Minibinder design against a SnoaL-like domain-containing protein

Target, SnoaL-like domain-containing protein: MNLPKVVADLVEAQNRFDSVAYANCFSETALVFDEGKTHHGRKEIEHWIADSNERYKATMKPVGFEEKETESLLKAETSGNFEGSPIVLTYHLEIVDELIQSLKITG

Starting binder: QSSKEKKELRKFLRKLKRALELLPYLAEKNGIPAPPKFKGEIREIIKTEEGRKYLEESLKVEEKIPDSDELTVESKKIIRKYVKKALEKLDAQ

Computed backbone of the complex, before any changes:
């Protein structure tokens, strides 16, 4: 599967539970929309994913990738400490200049 | 339109989408009403009178957001840059 470098880096960081490397995949002004909350900027995103990693220890196995006009869709089988694991989730990514500007996860 | 023009438009639309996602977040964080969400695809924003009105309101809202920290200031610069460029594209038609 051919993933853009920043997407591959995000998957690798998630699978190592490396919150710093994960946050560095995002632009300085990036947004993450999760559970009705919005996390803005690398510091908030790092804290969000560090907490998520501690709670769920989720790992990702990419199963599909699609480029659309204004977003990229990563489908990944996500395994972790949550009901219904494993499940295929859709990661809605907005990538500009090799950095992630926005992430929303749906399932 | 040429293949290069389509690629440049796609890049611009992604940057515009980024700007238009930052604006409502910052507005709501500061107790300022965000513009109503645009009904339609982002490509229509730079082609329609409704899109023009949305962009103009977006600039008015951005102006009201205080420069509270470096992250907000940088986000506001992105909003102004790409919304103004979108208005320029409308004016060039």
């Amino acid at each position: 599967m051919n993933l853009p470098k920043v997407v591959a880096d995000l998957v690798e960081a998630q699978n190592r539970f490396d919150s710093v490397a994960y946050a560095n995949c995002f632009s300085e002004t990036a947004l993450v929309f999760d559970e009705g909350k919005t996390h803005h900027g690398r510091k908030e995103i790092e804290h969000w994913i560090a907490d998520s990693n501690e709670r769920y220890k989720a790992t990702m196995k990419p199963v599909g990738f699609e480029e659309k006009e204004t977003e990229s869709l990563l489908k990944a089988e996500t395994s972790g400490n949550f009901e219904g694991s494993p499940i295929v989730l859709t990661y809605h990514l907005e990538i500009v200049d090799e950095l992630i500007q926005s992430l929303k996860i749906t399932g | 339109q040429s293949s290069k023009e389509k690629k440049e438009l796609r890049k611009f639309l992604r940057k515009l989408k980024r700007a238009l996602e930052l604006l409502p977040y910052l507005a709501e964080k500061n107790g300022i009403p965000a513009p109503p969400k645009f009904k339609g695809e982002i490509r229509e924003i730079i082609k329609t009178e409704e899109g023009r009105k949305y962009l103009e309101e977006s600039l008015k809202v951005e102006e009201k957001i205080p420069d509270s920290d470096e992250l907000t200031v940088e986000s506001k610069k992105i909003i102004r840059k790409y919304v103004k460029k979108a208005l320029e594209k409308l004016d060039a038609q």

All structures and changes in binding described here are computed predictions, not measurements.

1. Evaluated S75A. This mutant is predicted to bind more weakly than the starting design. S75, in binder helix 4, hydrogen-bonds to target H40, whereas alanine only grazes target T29 and H40. The missing hydroxyl likely explains the loss.

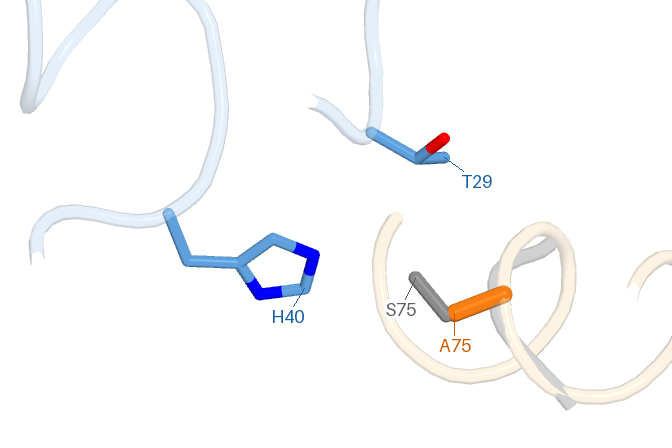
S75A near target T29 and H40, with the old side chain gray, the new one orange and target residues blue. Here and below, any dashes link polar atoms that lie close in one sampled model; the description keeps to bonds found in a majority of the models.

2. R10Y/Y25N lowers the binder's predicted potency. In binder helix 1, Y10 rests against target E69 as arginine did. N25 keeps the contacts with target L31, T38 and H40 and adds a hydrogen bond to H40, while binder K29 gains a salt bridge to target E44. These gains do not explain the decline, and the starting design stays.

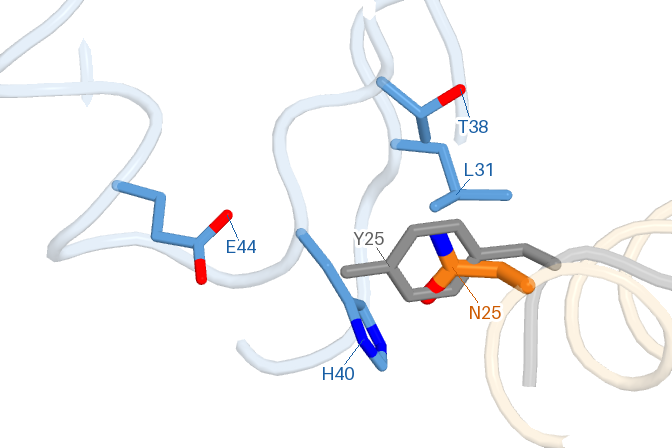
Y25N with target L31, T38, H40 and E44.

3. When introduced into this binder, E21R improves predicted binding. E21, in helix 1, hydrogen-bonds to target S102 but sits near the negative charge of target E94. Arginine lies against E94 and forms a salt bridge with it. Turning repulsion into attraction apparently outweighs the loss of binder R14's salt bridge to target E67. E21R is carried forward.

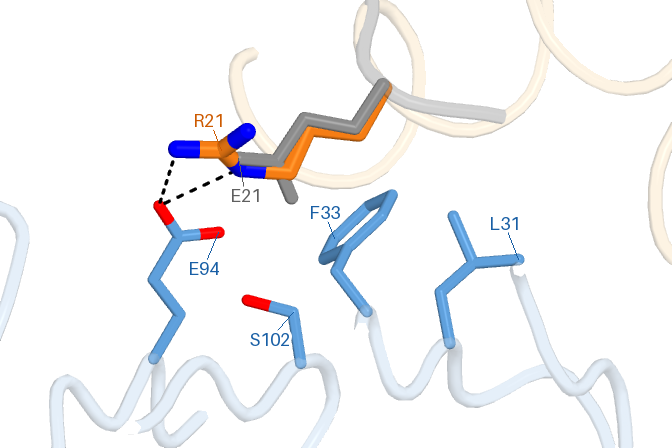
E21R with target L31, F33, E94 and S102.

4. The modelled interface after R14V is plausibly less stable. R14, in helix 1, hydrogen-bonds to the backbone of target loop residues K68 and E69. Valine keeps the contact with target T70 and reaches V96, but cannot make those bonds. Binder R18 also loses its hydrogen bond to target T29. The change is set aside.

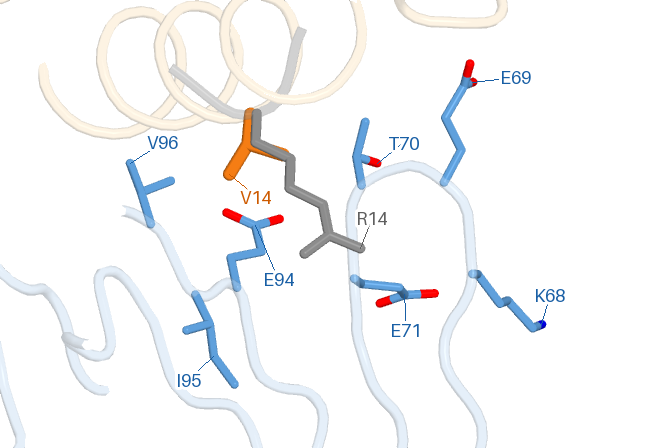
R14V with target K68, E69, T70 and V96.

5. Evaluated Y25K/L71T. This mutant is predicted to bind far more weakly than the best design so far. K25 touches target T38 but gives up tyrosine's contacts with L31 and H40. In binder helix 4, T71 trades packing against target T29 for hydrogen bonds to E28. Reduced hydrophobic coverage may be the cost, though neither change is isolated.

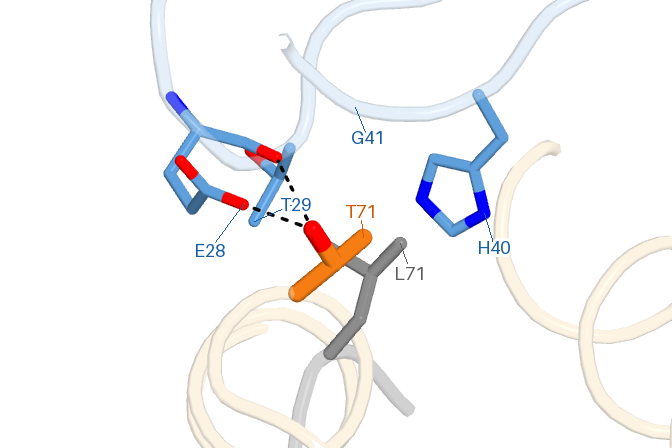
L71T with target E28, T29, H40 and G41.

6. L22H is predicted to render the binder far less potent. Both side chains at this helix 1 position touch target T29 and L31, so the contacts alone give no explanation. A polar ring may be a poor substitute for leucine beside the target's hydrophobic L31.

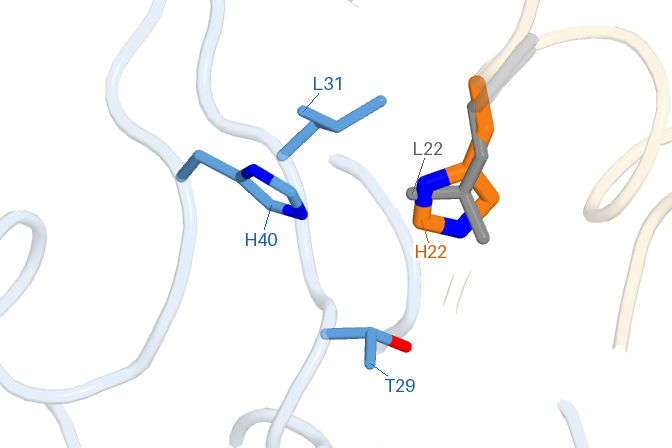
L22H with target T29, L31 and H40.

7. When introduced into helix 1, K17D greatly impairs predicted binding. Lysine hydrogen-bonds to target T70 and forms a salt bridge with target E94. Aspartate still touches both, but loses these bonds and puts a negative charge beside E94. As at binder position 21, an acid seems poorly suited to this spot.

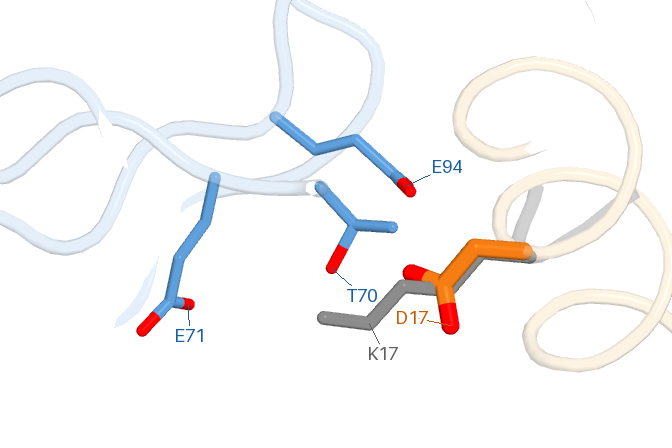
K17D with target T70, E71 and E94.

8. The modelled interface after R14V/R18Q is plausibly more stable. V14 gives up arginine's bonds to the target backbone and nestles against target T70, E94 and V96. Q18, one helical turn along, preserves the hydrogen bonds to target T29 and Q101, and binder K15 gains one to Q101. Since R14V alone is unfavorable, R18Q helps in this background, perhaps by keeping the T29 bond that mutant 4 loses. Its effect without V14 is unknown. Both changes are carried forward.

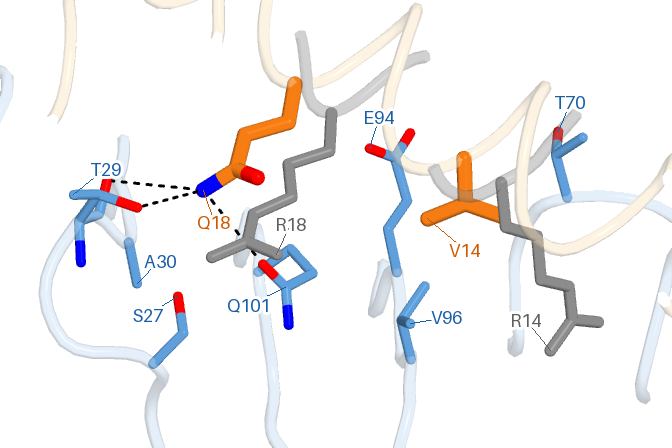
R14V/R18Q with target T29, T70, E94, V96 and Q101.

9. Evaluated L22Y. This mutant is expected to bind more weakly than the best design so far. Tyrosine retains leucine's contacts with target L31 and H40 and adds hydrogen bonds to target T29. However, binder Q18 loses its own bond to T29, and binder Y25 loses contact with L31. The larger ring may be displacing its neighbors.

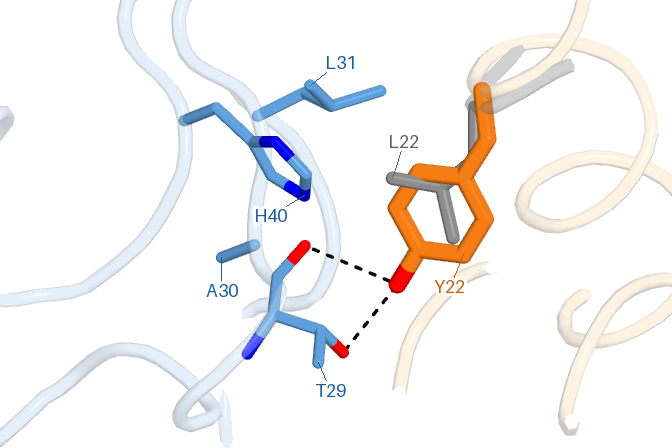
L22Y with target T29, A30, L31 and H40.

10. K15M renders the binder more potent in the prediction. Lysine, in helix 1, touches target V96 and hydrogen-bonds to target Q101, while methionine packs against both. Binder Q18 rearranges its hydrogen bonds and now reaches the backbone of Q101. A flexible, nonpolar side chain probably suits the surface around V96 better. K15M is carried forward.

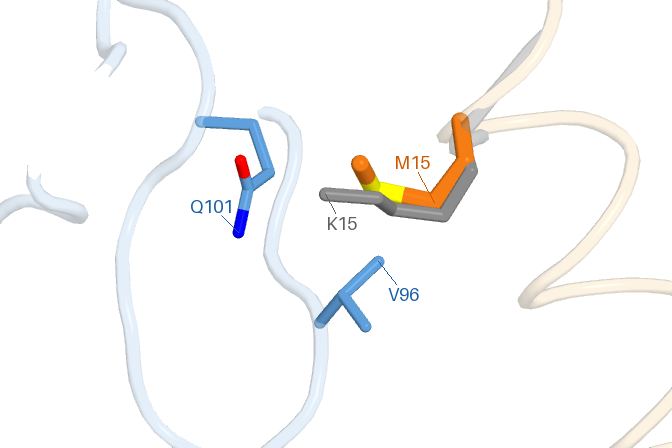
K15M with target V96 and Q101.

11. When introduced into this binder, V14T has essentially no effect on predicted binding. Threonine keeps valine's contacts with target E94 and V96 but not T70. The similar branched shape seems sufficient, and V14 stays.

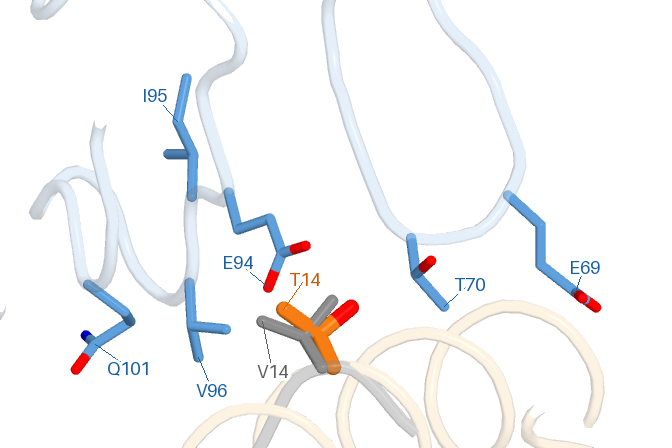
V14T with target T70, E94 and V96.

12. The modelled interface after E41P/Y54F is plausibly as stable as before. Binder position 41 lies in a loop and position 54 in helix 3, and neither makes lasting contact with the target before or after. Neither change is kept.

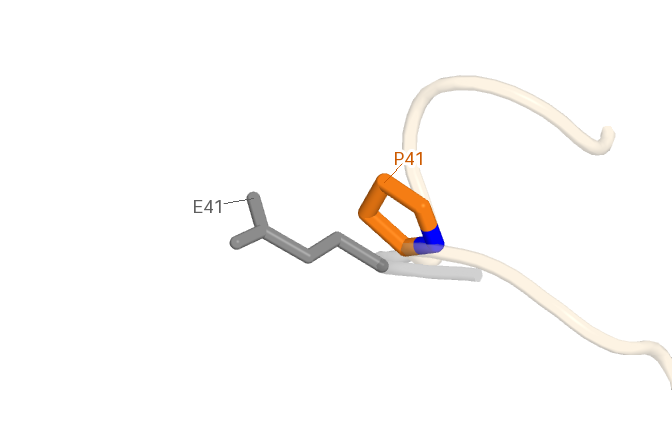
E41P, with no target residue near enough to draw.

13. Evaluated K17R. This mutant is predicted to bind about as strongly as the best design so far. Arginine reproduces lysine's hydrogen bond to target T70 and salt bridge with target E94. Together with K17D, this suggests that a long, positive side chain is what matters. K17 stays.

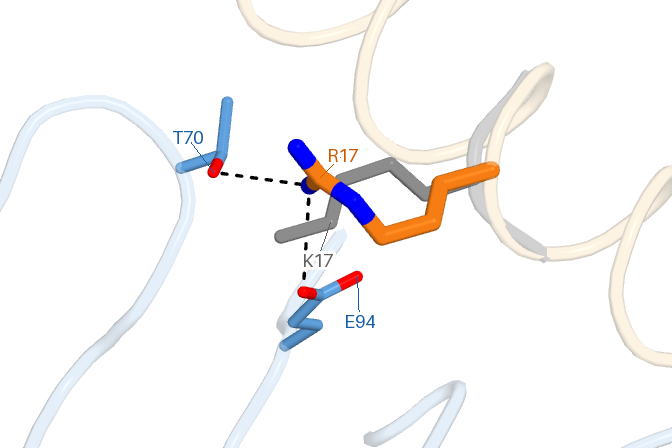
K17R with target T70 and E94.

14. L22P/L71I sharply reduces the binder's predicted potency. P22 touches target L31 but loses H40, while I71 touches target T29 and H40 but loses G41. Binder K11, M15 and K17 also shed packing contacts. Proline may distort helix 1, although the effects of the two changes cannot be separated.

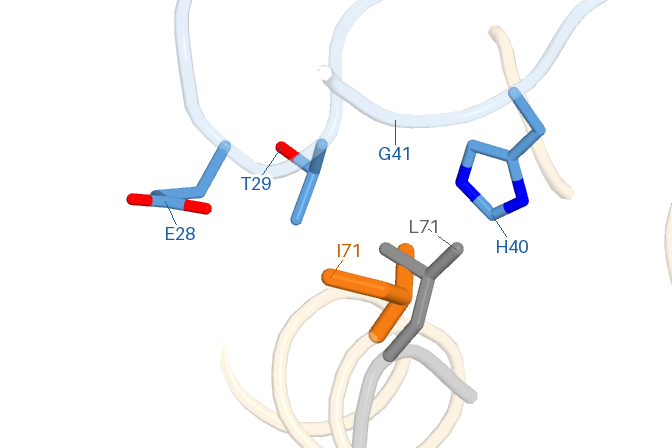
L71I with target E28, T29, H40 and G41.

15. When introduced into helix 1, L13E/Q18N impairs predicted binding. Position 13 only skims the target loop around T70 with either side chain. N18 still touches target Q101, but exchanges hydrogen bonds to the backbone of target T29 and Q101 for one to E94. Asparagine may be too short to bridge that pair, or the added glutamate may be unwelcome near the acidic loop.

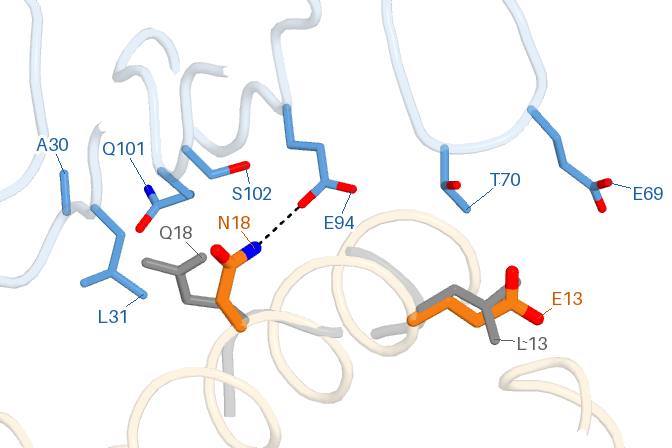
L13E/Q18N with target E69, T70, E94 and Q101.

16. The modelled interface after K11E is plausibly about as stable as before. Both side chains touch target V96 from helix 1, but the salt bridge to target D97 becomes a pairing of like charges. Binder R10 also loses its bond to the backbone of target E69. The contacts do not explain this tolerance. K11 stays.

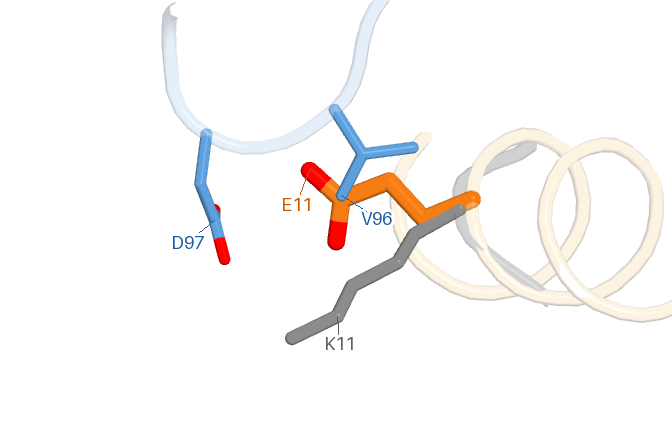
K11E with target V96 and D97.

17. Evaluated S68N. Its computed binding roughly matches that of the best design so far. Neither serine nor asparagine in this binder loop engages the target consistently, and S68 stays.

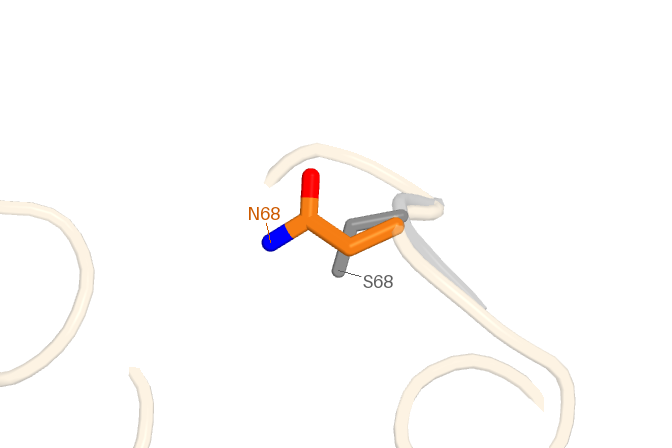
S68N, with no target residue near enough to draw.

18. R43K leaves the binder's predicted potency about the same. From binder helix 2, lysine maintains arginine's salt bridge with target E69 and also lies against it. Either positive side chain appears adequate, and R43 stays.

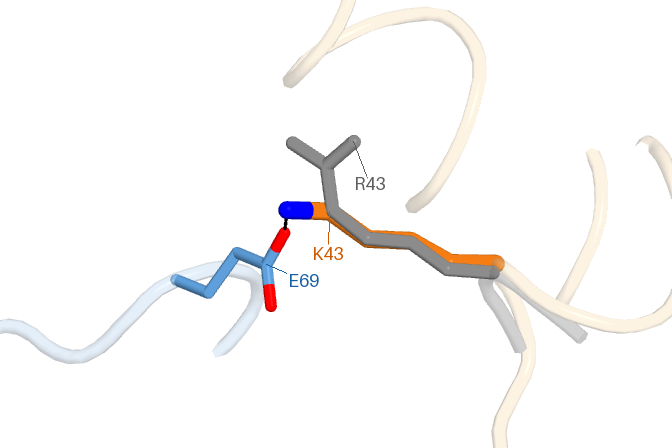
R43K with target E69.

The best design overall is mutant 10, which carries R14V/K15M/R18Q/E21R. It is predicted to bind far better than the starting design, and its interface is modelled with confidence.

Final binder: QSSKEKKELRKFLVMLKQALRLLPYLAEKNGIPAPPKFKGEIREIIKTEEGRKYLEESLKVEEKIPDSDELTVESKKIIRKYVKKALEKLDAQ

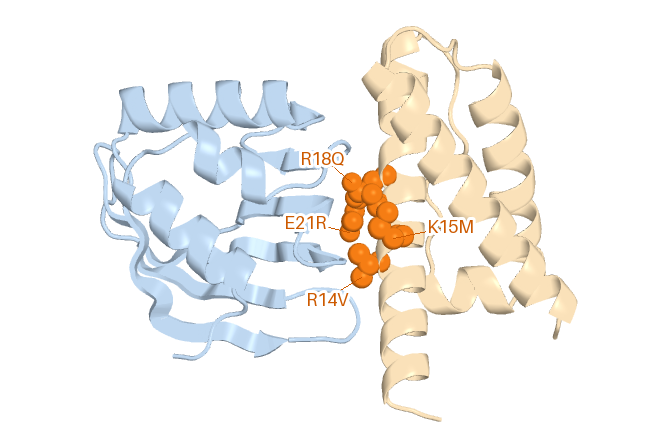
The final complex, with the target pale blue, the binder pale orange and the R14V/K15M/R18Q/E21R side chains as orange spheres.

The predictions favor an interface carried by binder helix 1, with support from helices 2 and 4. Lysine or arginine at binder position 17 and arginine at 21 pair with target E94, and either positive residue at 43 pairs with target E69. Beside target V96, the predictions favor methionine at 15 and a small branched residue at 14, the latter together with glutamine at 18 to bridge target T29 and Q101. Binder L22, Y25 and L71 cover the patch formed by target T29, L31, T38 and H40, while binder S75 supplies a hydrogen bond to H40.

The predictions disfavor acids facing target E94, histidine or tyrosine at binder position 22, removal of the hydroxyl at 75, and valine at 14 while 18 remains arginine. Proline at 22 and replacements at 25 or 71 also look risky, though they appear only in paired changes. Extra hydrogen bonds do not by themselves ensure better predicted binding, particularly when neighboring residues lose contacts in exchange.